The target, a bacterial phage P1-related protein or possibly one domain of it: MSHPEWLPELFPVNPWRHDTYEALYHLFERDFKASQPVYEGQTVWFFPETEDGKEKIFWHLTSRGDKEAGDRLPDFRRSERLPWTRPMLDHPEKPEVLAWDHEEGDGTVKTYVWLENYDFVVIMKKYPDGRRRLITSFWVEYGNTKRKLRKKYDRRI

The starting design, a 65-residue minibinder: QRSRRRSARRFSRALRRFRDFRKRNGRKLSPRARRKLALLAEQLQESPRGFSEKQVADLIRFILR

Co-folded model of the target and the binder:
């Protein structure tokens, strides 16, 4: 099995079709808009600002190069793992998950939820009242980036 | 071991096909298409064993549509 049993199968993004973004957006609406995730007893939210009719966080979770409207390229690794993001936030206690808070160089606190052996991390901003804002997700295959994440874990607060 | 060799071979062919495409077509493409090709290059660099020739070809076709 290529992933933990409590996670759904990868979303079918290959081949990338003209309607793949709409299908991904339906999933995003289900997992983040229709019902907000709860992490450590507090809701997980995102900025409501949209680009091309969808929230900017949606584009961050599925794409690269959203500096300007219309300059996006699908990110296959992130998009196919969109169905994992909500379950990872719902179940940070699973043995496959490393979940921690880390104070960044600028003093902000981020929350990392990492499937180290499955190469996927979800990142949120932690606010003083404990609420989290969803920032992004990454496919992290290579050792240098994994070592950086592991160092942040070692320095967790 | 056989799986690792197959993955490496697919990556090498995919990267070579991608480089050849950029070399032959880069100056002919719109600035927008060239920016998207740069983003594809980023994905290939971040996940060199995660893409087959077919996946790269599909992404190139997506960029050109």
């Amino acid at each position: 099995m290529s992933h933990p049993e409590w996670l759904p199968e990868l979303f079918p993004v290959n081949p990338w079709r003209h309607d793949t973004y709409e299908a991904l957006y339906h999933l995003f609406e289900r997992d983040f808009k229709a019902s907000q995730p709860v992490y450590e007893g507090q809701t997980v939210w995102f900025f409501p600002e949209t680009e091309d009719g969808k929230e900017k966080i949606f584009w961050h979770l599925t794409s690269r190069g959203d500096k300007e409207a219309g300059d996006r390229l699908p990110d296959f690794r992130r998009s196919e793992r969109l169905p994992w993001t909500r379950p990872m936030l719902d179940h940070p206690e699973k043995p496959e998950v490393l979940a921690w808070d880390h104070e960044e160089g600028d003093g902000t606190v981020k929350t990392y939820v990492w499937l180290e052996n499955y190469d996927f991390v979800v990142i949120m901003k932690k606010y003083p009242d404990g609420r989290r804002r969803l920032i992004t997700s990454f496919w992290v295959e290579y050792g240098n980036t994994k070592r950086k994440l592991r160092k942040k874990y070692d320095r967790r607060i | 071991q056989r799986s690792r060799r197959r993955s490496a071979r697919r990556f090498s062919r995919a990267l070579r096909r991608f480089r050849d495409f950029r070399k032959r077509n880069g100056r002919k493409l719109s600035p927008r298409a060239r920016r998207k090709l740069a983003l594809l290059a980023e994905q290939l660099q971040e996940s060199p064993r995660g893409f087959s020739e077919k996946q790269v070809a599909d992404l190139i076709r997506f960029i050109l549509r």

The site on the target consisted mostly of loops: Val13 to Trp16, Arg64 and Gly65, Asp71 to Asp75, and Glu141. Helices contributed Tyr21, Ala69, Phe76 and Arg77, and a strand supplied Trp139. All structures and effects described here were computed, and remain plausible but untested predictions. Each step mutated the baseline, meaning the best design so far. The first baseline was the starting design, which could not be placed reliably on the target.

The first step changed glutamine 55 to aspartate and aspartate 58 to serine, both in the binder's third helix. Predicted affinity was far higher. In the pose that emerged, Asp55 formed a salt bridge with the target's Arg77 and a hydrogen bond with Asn14, while Ser58 bonded to the backbone of Trp16. Both rested against Phe76. Moving the negative charge probably put it within reach of a positive partner, although the mutations were not tested separately. The pair became part of the baseline.

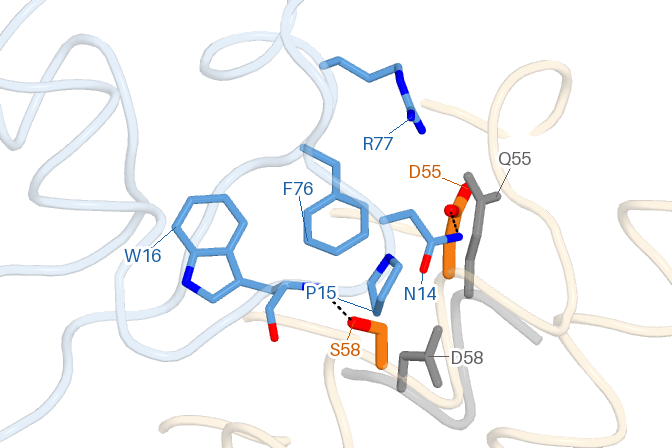
Glutamine 55 to aspartate and aspartate 58 to serine, with old side chains in gray, new ones in orange, and target Asn14, Trp16, Phe76 and Arg77 in blue. In every panel, a dashed line is a polar contact in that particular model; the description keeps to bonds found in a majority of the models.

The second step changed arginine 35 to asparagine, leucine 39 to tyrosine and glutamate 42 to aspartate, all in the second helix. Together they were predicted to be deleterious. Arg35 had formed a salt bridge with the target's Asp71 and a hydrogen bond with the Ala69 backbone, and Glu42 had paired with Arg64. Their shorter replacements made no lasting contact. Tyr39 kept the leucine's contacts with Arg64, Gly65 and Leu73 and added a bond to the Gly65 backbone. Lost reach may have mattered, but no single mutation could be blamed. All were discarded.

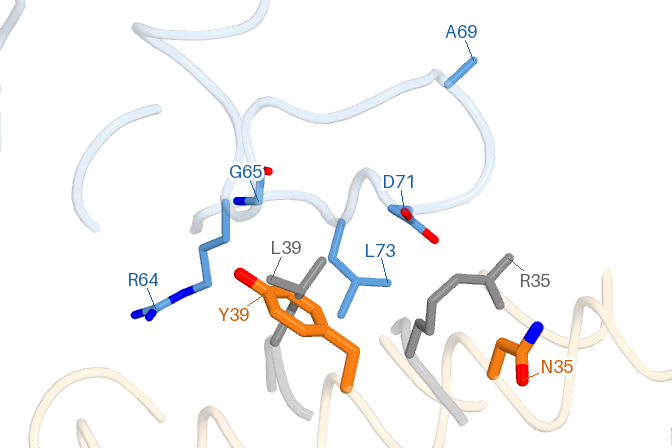
Leucine 39 to tyrosine and arginine 35 to asparagine, with target Arg64, Gly65, Ala69, Asp71 and Leu73.

Next, lysine 36 to aspartate, in the same helix, gave a far lower predicted affinity. The lysine had lain against the target's Asp71, whereas the aspartate only grazed Leu73. The mutation removed a long hydrocarbon stem and brought negative charge near an acidic residue, either of which could have hurt. The baseline kept its lysine.

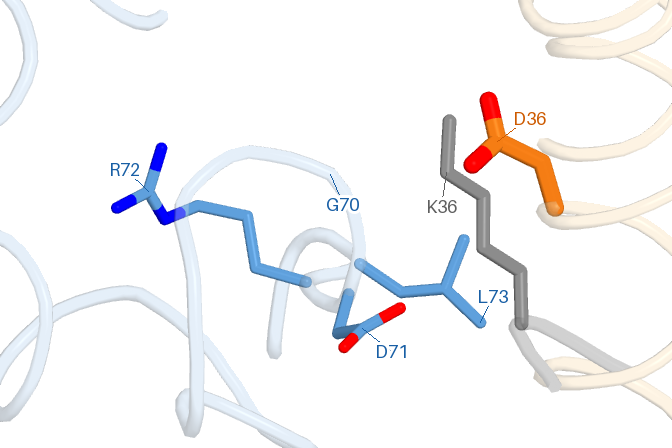
Lysine 36 to aspartate, with target Asp71, Arg72 and Leu73.

Lysine 54 to serine, in the third helix, was predicted to be beneficial. The lysine had only brushed the target's Asn14, but the serine formed a hydrogen bond with it. A short hydroxyl side chain seemed better matched to this nearby amide than a long, flexible one. Ser54 joined the baseline.

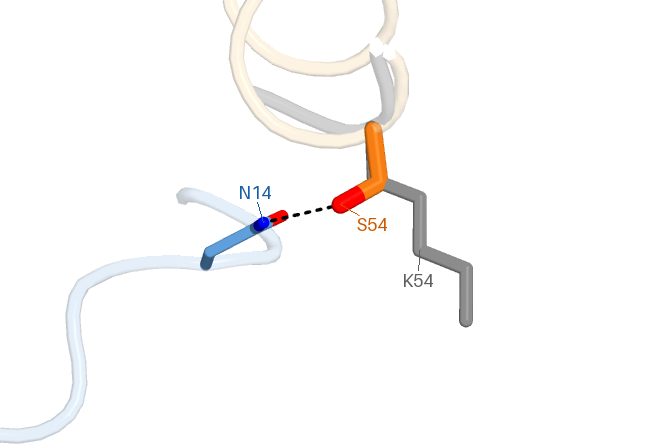
Lysine 54 to serine, with target Asn14.

With glutamine 43 to leucine, in the second helix, predicted affinity was about the same. The glutamine had touched the target's Arg64 and Asp75 and bonded to the backbone of Pro74 and Phe76. Leucine could not make those bonds and leaned on Arg64 and Leu73 instead. Nonpolar contact may have compensated for polar contact. The baseline was unchanged.

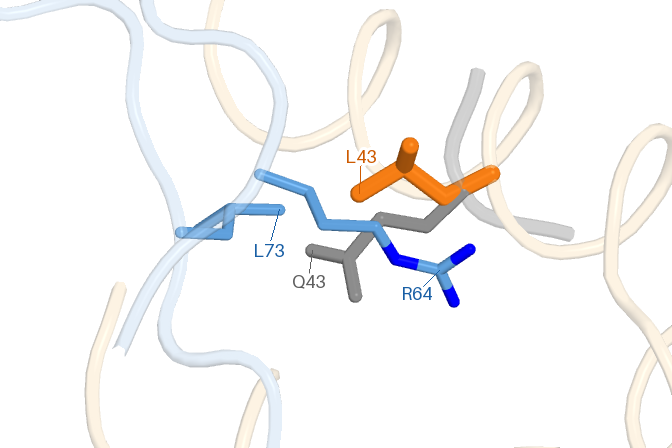
Glutamine 43 to leucine, with target Arg64 and Leu73 and the old binder overlaid on the new pose.

Arginine 32 to glutamate, earlier in that helix, was predicted to be neutral. The arginine's salt bridge with the target's Asp71 disappeared, and the glutamate found no stable partner. Since even a charge reversal was tolerated, that bridge probably contributed little. The mutation was not kept.

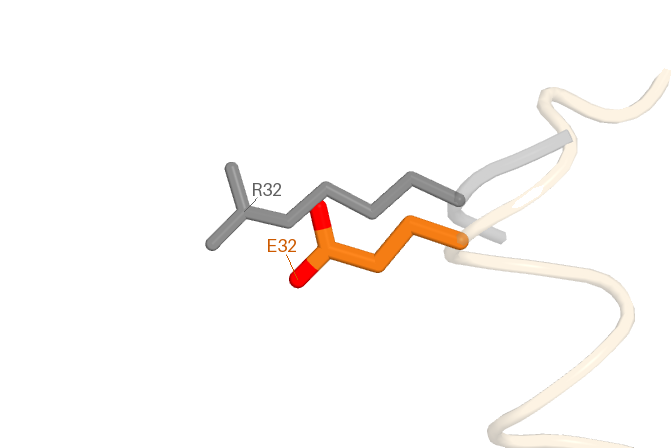
Arginine 32 to glutamate, with the old binder overlaid on the new pose and no target residue near enough to draw.

Changing glutamate 46 to valine, also in the second helix, left predicted affinity essentially unchanged. A salt bridge with the target's Arg64 gave way to a hydrogen bond from the binder's backbone to Tyr142. Exposed salt bridges often add little, because water solvates the separated charges well, and that may have applied here. Glu46 stayed.

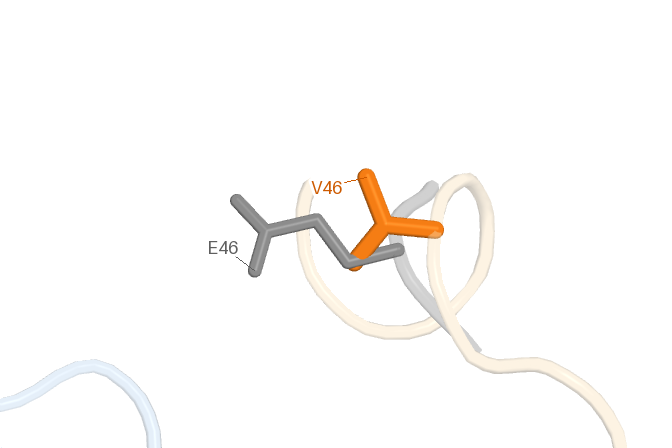
Glutamate 46 to valine, with the old binder overlaid on the new pose and no target residue near enough to draw.

At the binder's C-terminus, arginine 65 to glutamate had a neutral predicted effect. The arginine had skimmed the target's Trp16, Arg17 and His18, and the glutamate skimmed only His18. The position seemed too peripheral for its charge to matter, and the baseline stood.

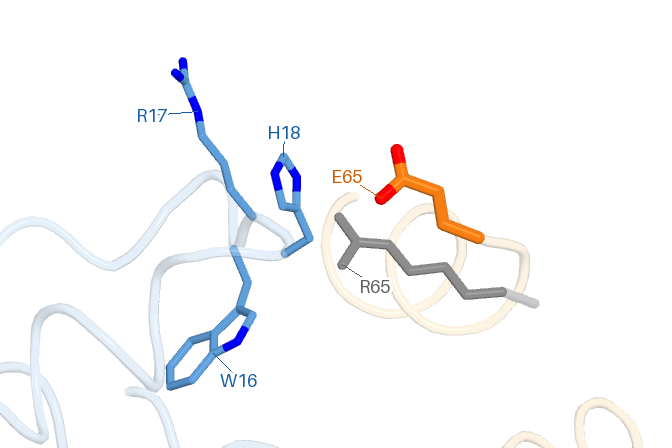
Arginine 65 to glutamate, with target Trp16, Arg17 and His18.

Glutamine 43 to arginine made little difference to predicted affinity. The glutamine's bonds to the target backbone were lost, and the arginine lay against the target's Arg64, bringing like charges together. Arginines can stack despite their charge, which might explain the tolerance. As with leucine, the glutamine's bonds appeared replaceable, but the mutation was not adopted.

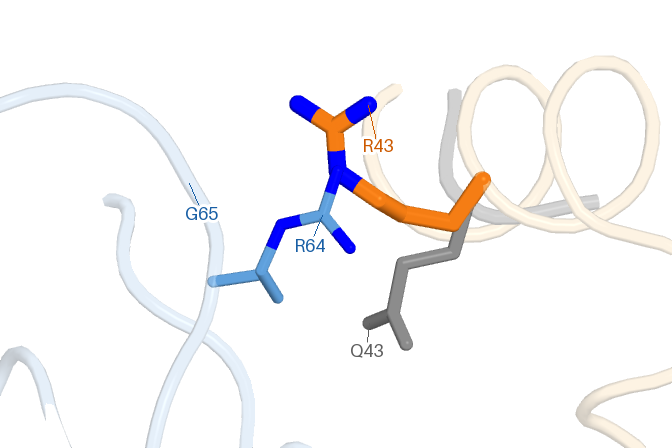
Glutamine 43 to arginine, with target Arg64 and Gly65 and the old binder overlaid on the new pose.

The next step combined glutamate 42 to tryptophan with glutamate 46 to leucine, and was predicted to be neutral. Both salt bridges to the target's Arg64 vanished. Trp42 made only glancing contact with Gly65 and Asp66, as did Leu46 with Tyr142. The bridges therefore looked dispensable, and the nonpolar replacements found no pocket to fill. Both glutamates remained in the baseline.

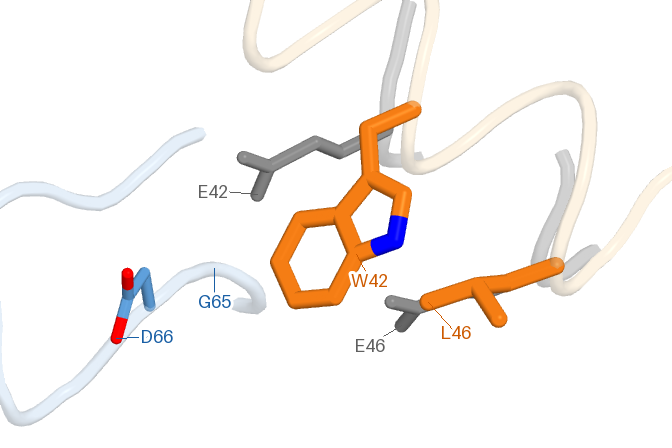
Glutamate 42 to tryptophan and glutamate 46 to leucine, with target Gly65 and Asp66 and the old binder overlaid on the new pose.

For arginine 49 to glycine, in the loop between the second and third helices, predicted affinity held steady. The arginine's side chain had rested on the target's Glu141, and its backbone had formed a hydrogen bond with that residue. Glycine preserved the backbone bond, suggesting that the side chain was not needed. The baseline did not change.

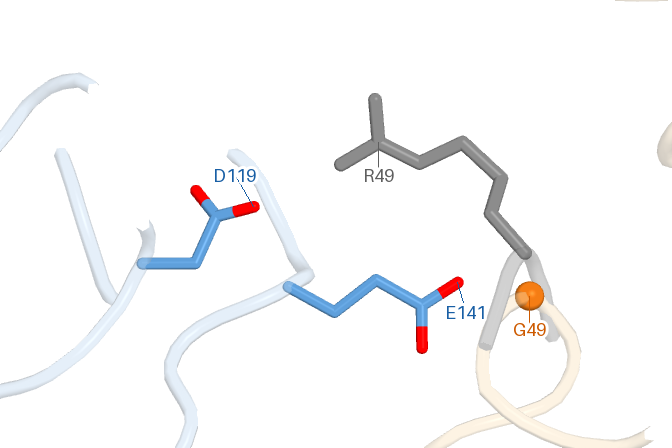
Arginine 49 to glycine, with target Asp119 and Glu141.

Arginine 65 to serine was predicted to be neutral. The faint contacts with the target's Trp16, Arg17 and His18 faded, with nothing lasting in their place. Together with the glutamate variant, this suggested that the terminus contributed little. The serine was set aside.

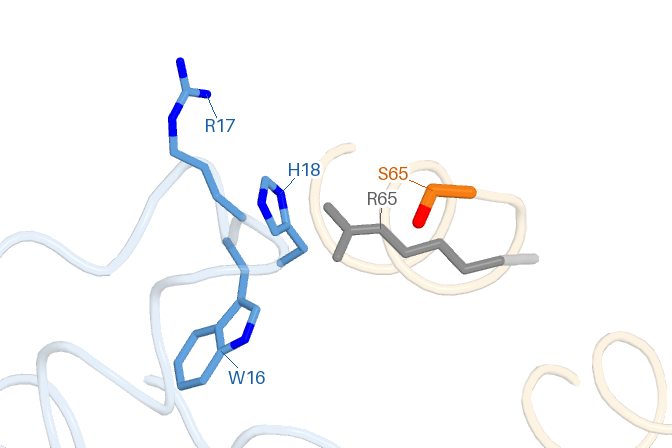
Arginine 65 to serine, with target Trp16, Arg17 and His18.

Aspartate 55 to tyrosine was predicted to be strongly deleterious. The tyrosine lay against the target's Asn14 and Phe76 and bonded to the Phe76 backbone, but the aspartate's salt bridge with Arg77 and hydrogen bond with Asn14 were gone. The binder's Ser58 also lost contact with Phe76. This spot apparently suited a compact carboxylate much better than a bulky, uncharged ring. Asp55 was retained.

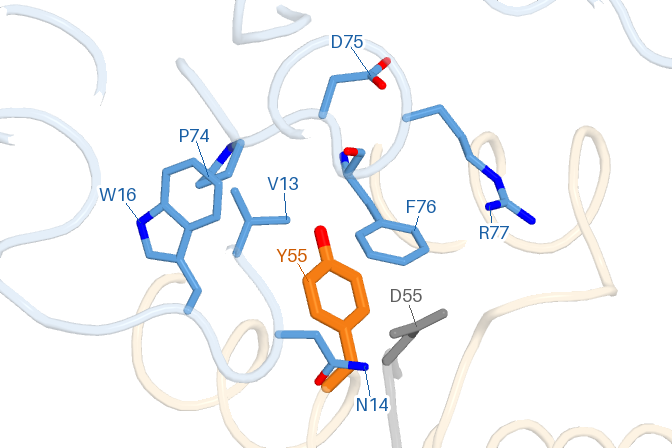
Aspartate 55 to tyrosine, with target Asn14, Phe76 and Arg77.

Predicted affinity was higher after changing lysine 36 to leucine. The lysine had touched only the target's Asp71, while the leucine fitted along Asp71, Arg72 and Leu73. With aspartate far worse than lysine and leucine better, the position appeared to reward nonpolar contact and to have no need for positive charge. Leu36 entered the baseline.

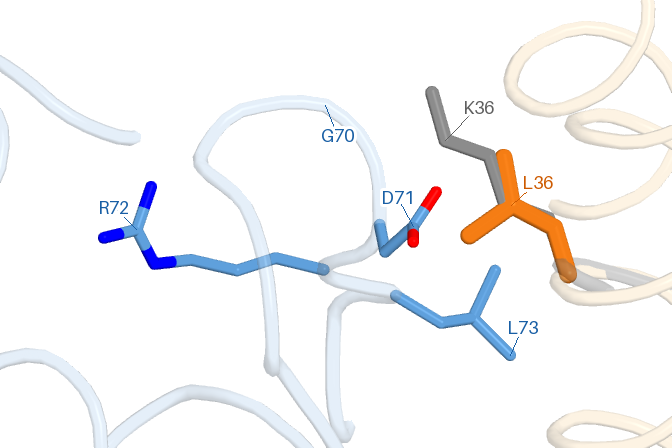
Lysine 36 to leucine, with target Asp71, Arg72 and Leu73.

Pairing arginine 49 to valine with serine 54 to alanine made predicted affinity much lower. In this baseline, Arg49 had a salt bridge and a side-chain hydrogen bond with the target's Glu141. Valine lost these, but kept the backbone bond and touched Glu141 and Tyr142. Ala54, lacking a hydroxyl, could no longer bond to Asn14. Earlier steps made the lost serine a reasonable suspect, but a branched valine might also have strained the loop, and the effects could not be separated. Neither mutation was kept.

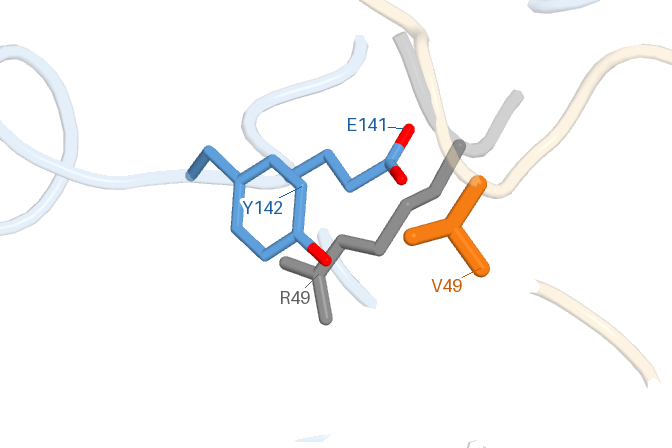
Arginine 49 to valine, with target Glu141 and Tyr142.

Another step changed arginine 49 to glycine and glycine 50 to serine in the loop, along with phenylalanine 62 to tyrosine in the third helix. The combination was predicted to be beneficial. Gly49 retained only the backbone bond to the target's Glu141. Ser50 bonded to Glu141 too, replacing the former glycine's backbone bond to Arg77. Tyr62 sat against Trp16, Tyr21, Leu73 and Pro74, just as the phenylalanine had. Gly49 alone had been neutral on an earlier baseline, so Ser50 or Tyr62 may have helped, but neither was isolated. All three were carried forward.

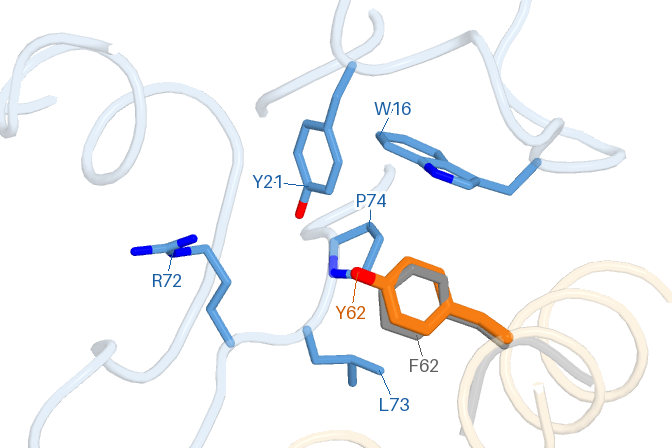
Phenylalanine 62 to tyrosine, with target Trp16, Tyr21, Leu73 and Pro74.

Glutamate 42 to arginine lowered predicted affinity. The salt bridge with the target's Arg64 was replaced by marginal contact with Asp66, and the binder's Leu36 lost its contact with Arg72. Losing the bridge had been tolerated in the tryptophan variant, so the cost more likely came from placing positive charge near Arg64 or from shifting the helix. The baseline kept Glu42.

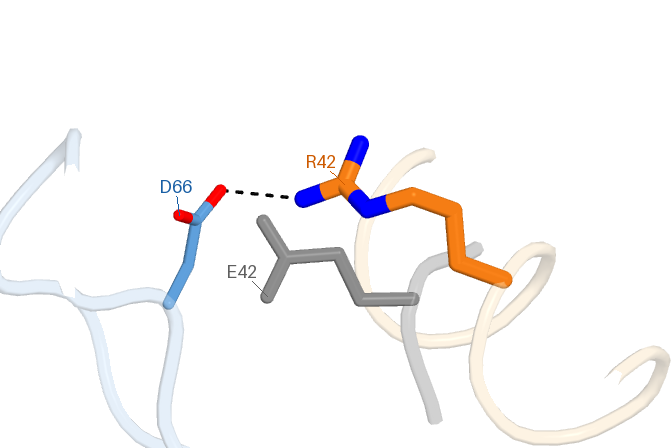
Glutamate 42 to arginine, with target Asp66 and the old binder overlaid on the new pose.

The best design overall differed from the start by Leu36, Gly49, Ser50, Ser54, Asp55, Ser58 and Tyr62. Its interface was modelled with confidence, and its predicted affinity was far higher than that of the starting design.

Its sequence: QRSRRRSARRFSRALRRFRDFRKRNGRKLSPRARRLLALLAEQLQESPGSFSESDVASLIRYILR

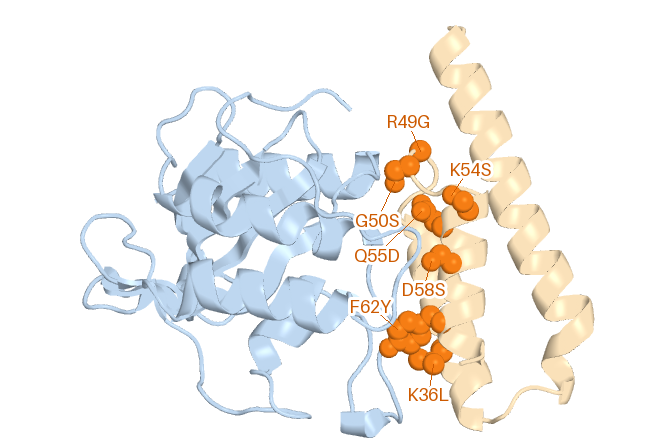
The final complex, with the target in pale blue, the binder in pale orange and the side chains that differ from the start as orange spheres.

Taken together, the predictions favored a binder with short polar side chains on its third helix: aspartate at 55 for the target's Arg77 and Asn14, serine at 54 for Asn14, and serine at 58 for the Trp16 backbone, though Ser58 was never tested alone. Beside these, they favored nonpolar cover for the target's Leu73. Leucine at 36 had the clearest support, and the binder's Leu39, Leu59, Ile63 and aromatic residue 62 completed the modelled patch. The connecting loop held the target's Glu141 through the backbone of 49 and the serine at 50.

Binder positions 32, 43, 46 and 65 tolerated the substitutions tried. The predictions argued against aspartate at 36, a bulky ring at 55 and arginine at 42. Less specifically, they disfavored Val49 with Ala54, and Asn35 with Tyr39 and Asp42.